# Designing a minibinder for glycine cleavage system H protein

The target is the lipoyl-binding domain of glycine cleavage system H protein from Thiobacillus denitrificans.

Target sequence: SVTVGITHHAQDLLGDMVFIENPAVGRTLAKGEECAVVESVKAASDVYAPVAGEVIAANGEVESSPESVNQDAYTAWLFKIK

Starting binder: GSSYRPNKAKVMKINGKYVLFASRIDENGDVSYFVPPPIKTEEELEEVIKDFEKEGFEVEEYIEQ

Co-folded model of the target and the binder:
Amino acid sequence: SVTVGITHHAQDLLGDMVFIENPAVGRTLAKGEECAVVESVKAASDVYAPVAGEVIAANGEVESSPESVNQDAYTAWLFKIK
Amino acid sequence: GSSYRPNKAKVMKINGKYVLFASRIDENGDVSYFVPPPIKTEEELEEVIKDFEKEGFEVEEYIEQ
């Protein structure tokens, strides 16, 4: 499987995260397809699929506590594709 | 190569926007992709590339139409 998140640079640029919308589990994504939204106090940004595949997991912990992305973006994964 | 793990970034152009995909392989061999916000201008892209190089990412310019 492939895990998808946002970069440290992205969370720094966006600021405090307030909302994360992951793709539905079971959705088939094309490479480069807009599939998730991350929203901060300053802006909202689409997340593009890095590879084609099926969404097999969405991180409920990050959706419940979006600020965890600001704490450590590289561990606060958003969703998984296979 | 003596790096403890590869950190790579690739650039794509999608519908007139630049998207950079940073990848990392963890200790279990699982691949994680990290996505910046969509990049609107070439000036912004250049700044993002510089920031990623400072973080130790090997940026590979790859634009797929």

All structures and binding outcomes here are computed predictions, not laboratory measurements.

## Mutant 1

Problem: The binder changes F to Y at position 34, I to A at 39 and E to Q at 64. F34 rests against target G5, I6, T7 and Y74, I39 has no steady partner, and E64 forms a salt bridge with target K31. What happens?

Solution: The predicted effect is neutral, so the starting design remains the current lead. Y34 adds a hydrogen bond to target Y74's backbone, perhaps offset by the lost salt bridge.

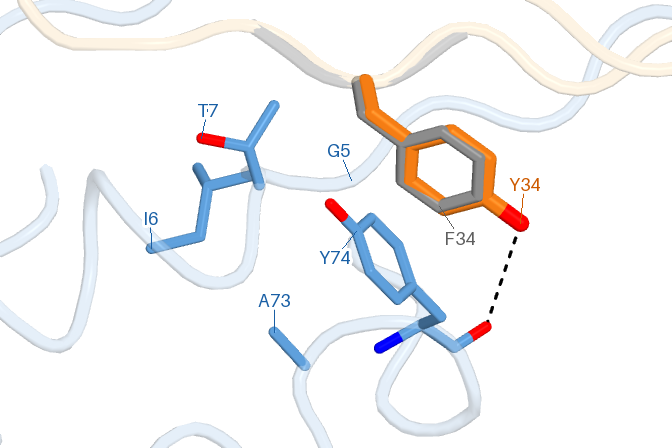
F to Y at 34 near target G5, I6, T7 and Y74, with the old side chain gray, the new one orange and target residues blue. Each close-up shows one of several predicted models, with close polar atoms joined by dashes; the text counts only contacts that most of the models share.

## Mutant 2

Problem: Binder helix residue F52 packs against target T7 and H9. What does F to H at position 52 do?

Solution: The predicted effect is positive, and this becomes the current lead. Histidine keeps both contacts and hydrogen-bonds to T7, so a polar ring may suit these polar neighbors.

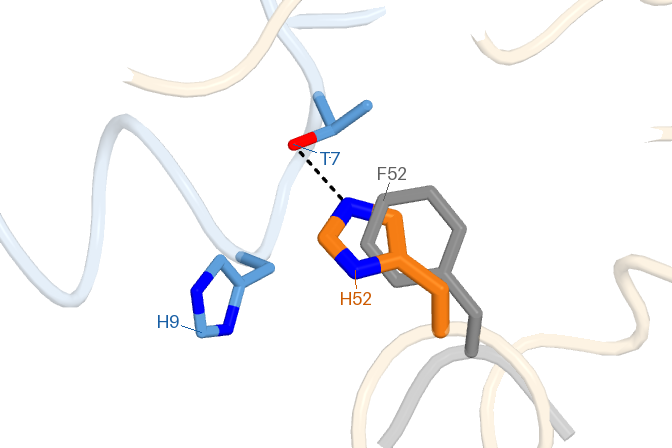
F to H at 52, beside target T7 and H9.

## Mutant 3

Problem: F to Y at position 34, against target G5–T7 and Y74, accompanies E to H at 55. Binder E55 touches target H8 and hydrogen-bonds to Y74 and H9's backbone. How does the pair fare?

Solution: The predicted effect is negative. Y34 bonds to Y74's backbone, but H55 has no steady contact. Losing the glutamate's bonds is a plausible cause.

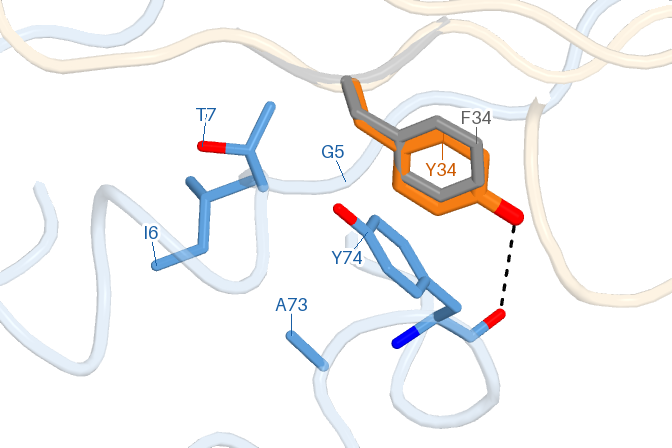
F to Y at 34, near target T7 and Y74.

## Mutant 4

Problem: The same F to Y at position 34 comes with D to E at 51, where the binder's aspartate touches and hydrogen-bonds to target H9. What follows?

Solution: A large positive effect is predicted, and both changes enter the current lead. Y34 retains its packing, E51 touches H9 without the hydrogen bond, and binder V35 gains target Y48 and P50. The binder may sit better overall, though neither change is isolated.

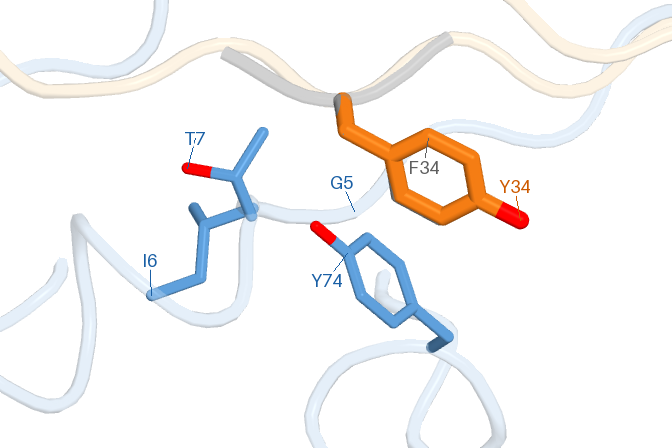
F to Y at 34, against target G5–T7 and Y74.

## Mutant 5

Problem: Binder loop residue P37 touches target A10, L14 and S45. What about P to L at position 37?

Solution: The predicted effect is strongly negative. Leucine trades S45 for L13, while binder V35 leaves target Y48 and P50 and binder H52 loses its bond to target T7. The loop may accommodate leucine poorly in this setting.

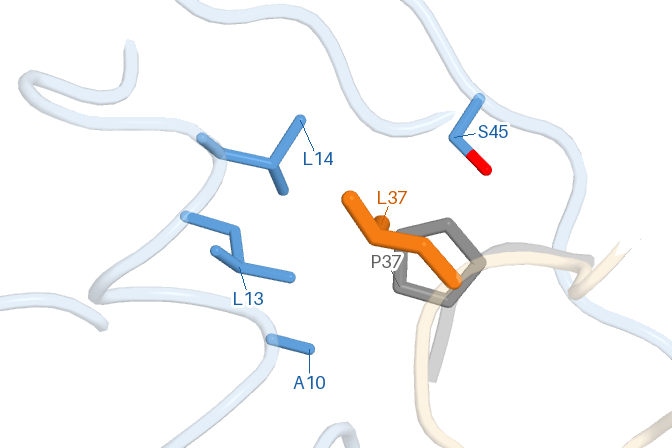
P to L at 37, near target A10, L13, L14 and S45.

## Mutant 6

Problem: The binder changes M to R at position 12 and E to I at 55. M12 packs against target K31, and E55 hydrogen-bonds to target H9 and Y74. What results?

Solution: The predicted effect is strongly negative, with no reliable binding arrangement. Arginine could repel K31, and isoleucine cannot make glutamate's hydrogen bonds.

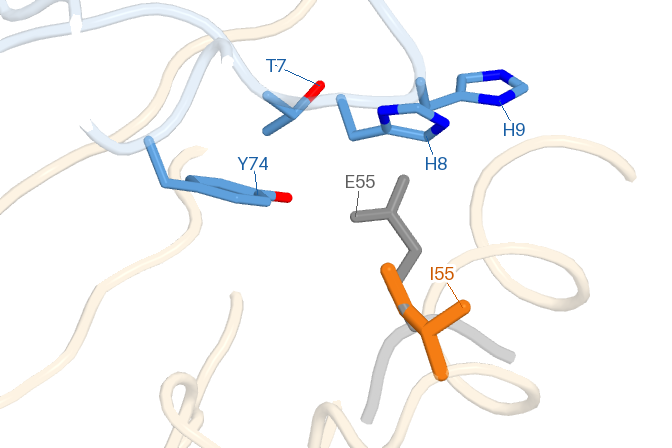
E to I at 55, near target H9 and Y74.

## Mutant 7

Problem: The binder changes Y to F at position 34, against target G5–T7 and Y74, and H to F at 52, which touches target H9 and bonds to T7. Does it matter?

Solution: The predicted effect is neutral, and the current lead stays. F34 packs as before, while F52 only touches T7. E51 remains, suggesting it supplies much of mutant 4's gain.

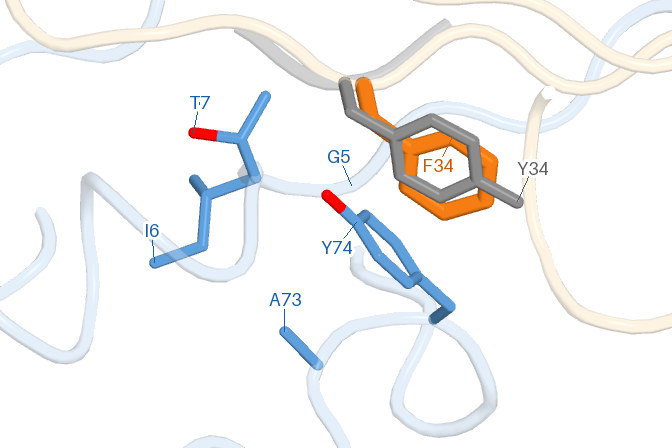
Y to F at 34, beside target T7 and Y74.

## Mutant 8

Problem: Binder E51 lies against target H9. How does E to R at position 51 fare?

Solution: The predicted effect is negative. Arginine still touches H9, but binder V35 loses target Y48. With both aspartate and arginine apparently less suitable, length and charge may each matter.

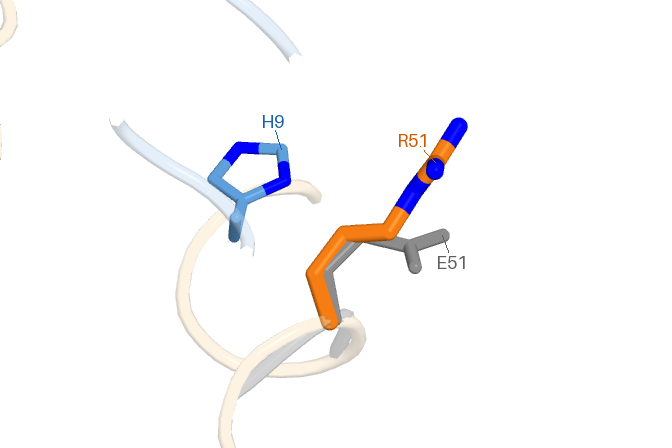
E to R at 51, beside target H9.

## Mutant 9

Problem: The binder changes S to N at position 3, D to E at 30 and P to L at 37. Of these, only P37 has steady partners, target A10, L14 and S45. What happens?

Solution: A large negative effect is predicted. E30 hydrogen-bonds to target S1, but mutant 5's contact losses recur, pointing to L37.

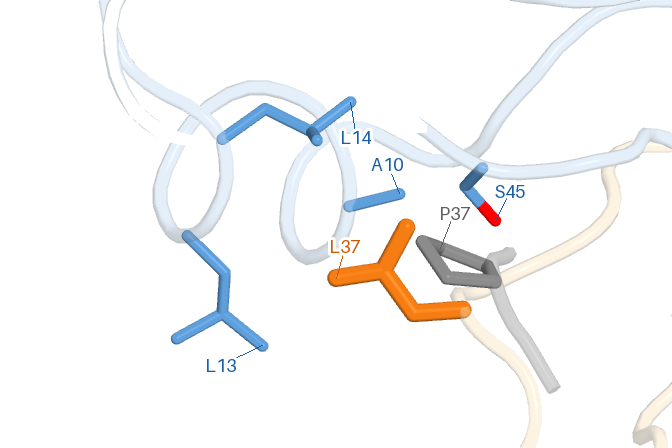
P to L at 37, near target A10, L13 and L14.

## Mutant 10

Problem: Binder E55 hydrogen-bonds to target Y74 and H9's backbone. What does E to K at position 55 do?

Solution: The predicted effect is strongly negative, and the binder cannot be placed with confidence. Lysine, like histidine and isoleucine, lacks the carboxylate that probably helps position the binder here.

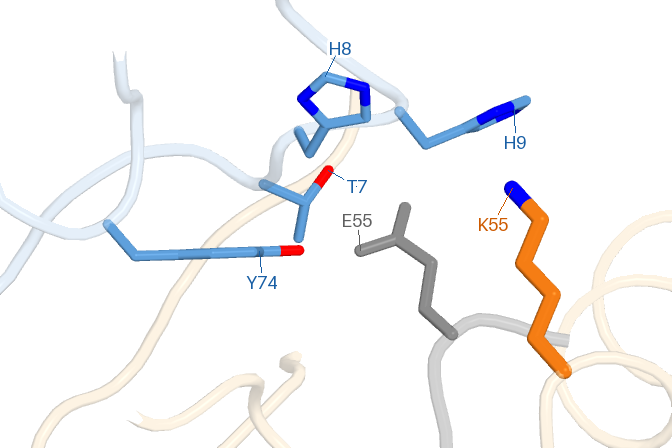
E to K at 55, near target H9 and Y74.

## Mutant 11

Problem: The binder changes V to I at position 31, Y to Q at 33 and Q to Y at 65. V31 pairs backbones with target T3. Y33 does so with T3 and G5 and packs against target V2, P50 and V51. Q65 grazes target K31. What follows?

Solution: The predicted effect is strongly negative. The binder shifts: its S32 takes over the backbone pairing and Q33 occupies Y34's site. Removing an aromatic anchor probably lets the strand slip.

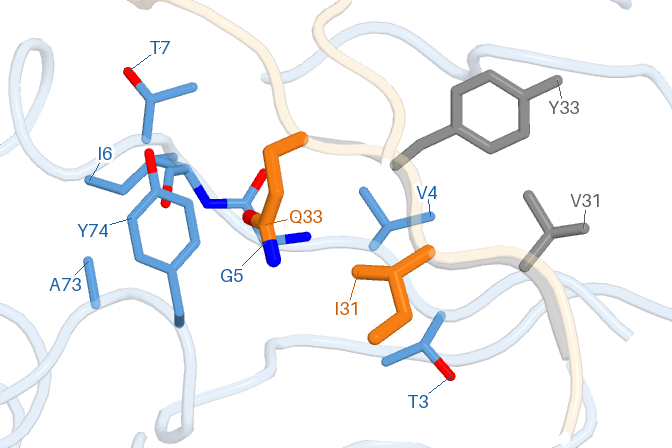
Y to Q at 33 and V to I at 31, along target T3–T7.

## Mutant 12

Problem: The binder changes S to D at position 32, which grazes target T3, and P to I at 36, which grazes target T7 and A10. How does it fare?

Solution: The predicted effect is negative. I36 packs against T7 and A10, but binder V35 leaves target Y48 and P50. Aspartate, a poor strand former, may also contribute.

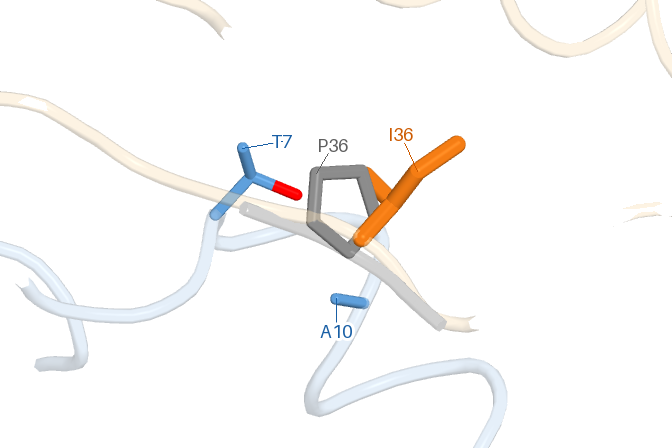
P to I at 36, beside target T7 and A10.

## Mutant 13

Problem: The binder changes I to V at position 14, against target G32 and Y48, and E to S at 64, which salt-bridges target K31. What results?

Solution: Here the predicted effect is negative. The shorter valine misses G32 and serine loses K31, and either loss could be responsible.

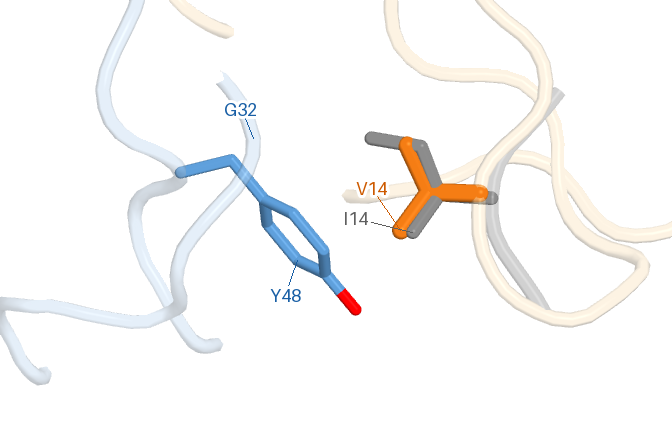
I to V at 14, near target G32 and Y48.

## Mutant 14

Problem: The binder changes P to D at position 36, P to L at 37 and E to Q at 64. P36 grazes target T7 and A10, P37 touches target A10, L14 and S45, and E64 pairs with target K31. What happens?

Solution: The predicted effect is positive, and all three enter the current lead. D36 hydrogen-bonds to target T7 and H9, L37 packs against A10, L13 and L14, and the salt bridge disappears. Since L37 alone fares poorly, D36 plausibly secures the loop so that leucine's hydrophobic contacts pay off.

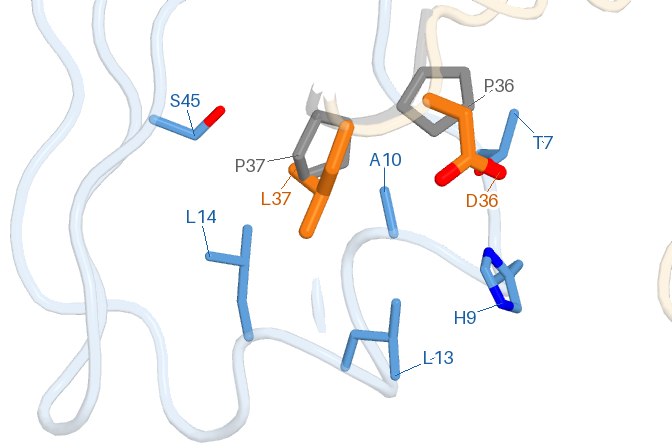
P to D at 36 and P to L at 37, near target T7, H9, L13 and L14.

## Mutant 15

Problem: The binder changes K to F at position 10, which has no steady partner, and D to E at 30, which grazes target S1. What follows?

Solution: A positive predicted effect makes this the current lead. F10 packs against target K31, while E30 still only grazes S1. Replacing a positive charge with a ring beside lysine probably helps.

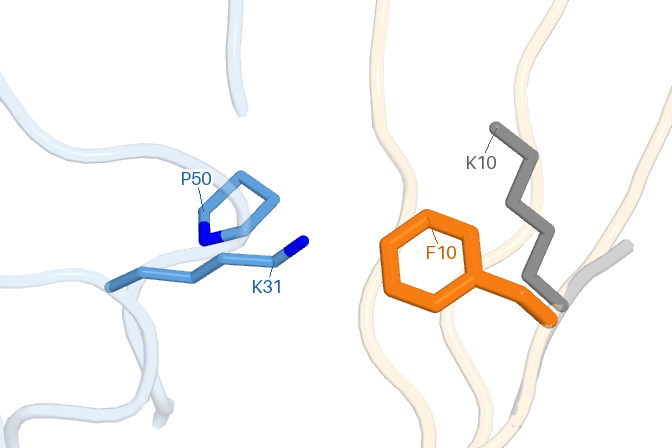
K to F at 10, near target K31 and P50.

## Mutant 16

Problem: The binder changes F to L at position 10, against target K31, and V to M at 19, against target Y48. How does it fare?

Solution: The predicted effect is strongly negative. L10 loses K31. M19 touches Y48, but binder I14 and F21 no longer do, suggesting that methionine crowds them out.

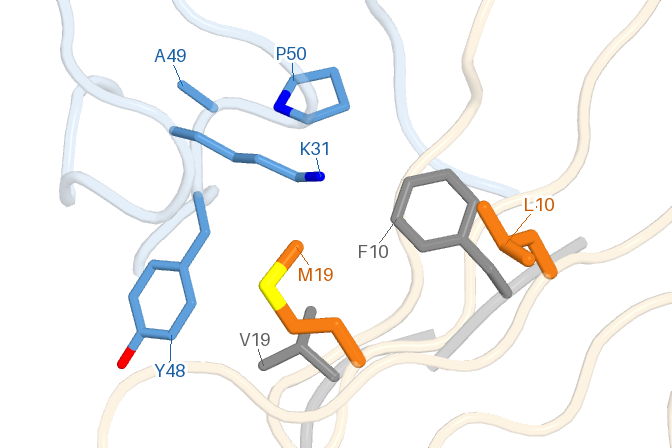
V to M at 19 and F to L at 10, near target K31 and Y48.

## Mutant 17

Problem: The binder changes S to P at position 2, which has no steady partner, and F to V at 57, which touches target Y74. What results?

Solution: The predicted effect is positive, and both join the current lead. Neither new residue has a steady contact. Binder P6 and Y34 gain interactions with Y74, while binder R24 and E55 lose theirs. These exchanges do not clearly explain the gain.

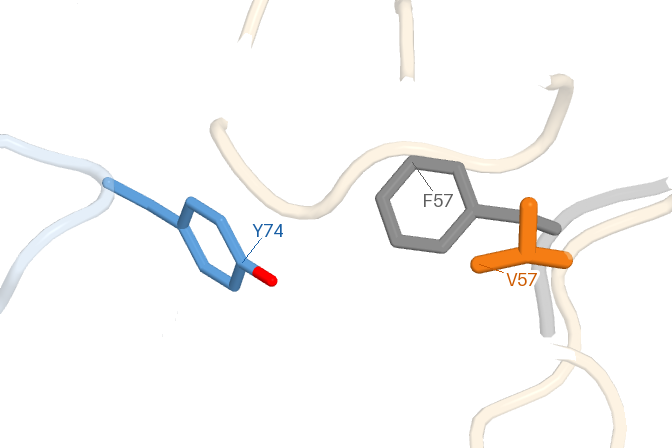
F to V at 57, near target Y74.

## Mutant 18

Problem: The binder changes Y to E at position 4, against target Y74 and T75, and V to T at 31, which pairs backbones with target T3. What happens?

Solution: The predicted effect is neutral, so neither is kept. E4 retains T75 but approaches the like-charged target D72. T31 preserves the pairing, which needs only backbone atoms.

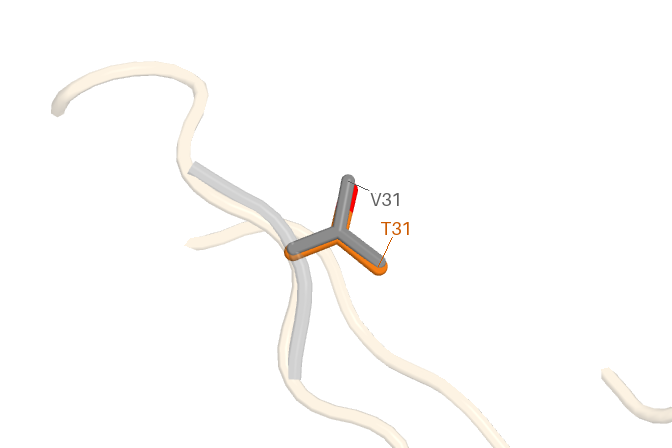
V to T at 31, with no target residue close enough to draw.

## What this target wants

Mutant 17 is the best design overall, with a confidently modelled interface and a large positive predicted effect relative to the start.

Final binder: GPSYRPNKAFVMKINGKYVLFASRIDENGEVSYYVDLPIKTEEELEEVIKEHEKEGVEVEEYIQQ

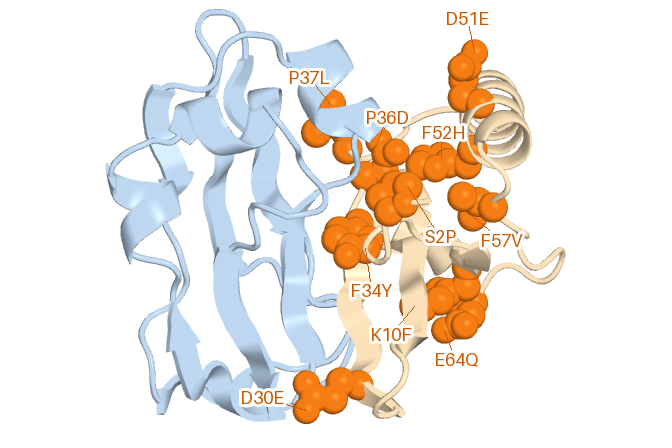
The final complex, with the target pale blue, the binder pale orange and changed side chains as orange spheres.

The predictions favor a binder strand, positions 31–35, paired with the backbone of target T3, G5 and T7. It carries tyrosine at 33 against target V2, P50 and V51, and either tyrosine or phenylalanine at 34 against target Y74.

Around target T7 and H9, they favor acidic and polar binder residues: D36, E51 and, less decisively, H52. Binder E55 is also worth retaining, since every mutant replacing it scores worse, although it is not among the final contacts. Hydrophobic L37 suits target A10, L13 and L14, but is favored only in designs that also carry D36.

Binder I14, V19 and F21 supply closely fitted hydrophobic packing around target Y48, with aromatic F10 and M12 against target K31. The predictions argue against positive charge at binder positions 51 and 55 and, more tentatively, against removing the ring at 33 or resizing the side chains around target Y48.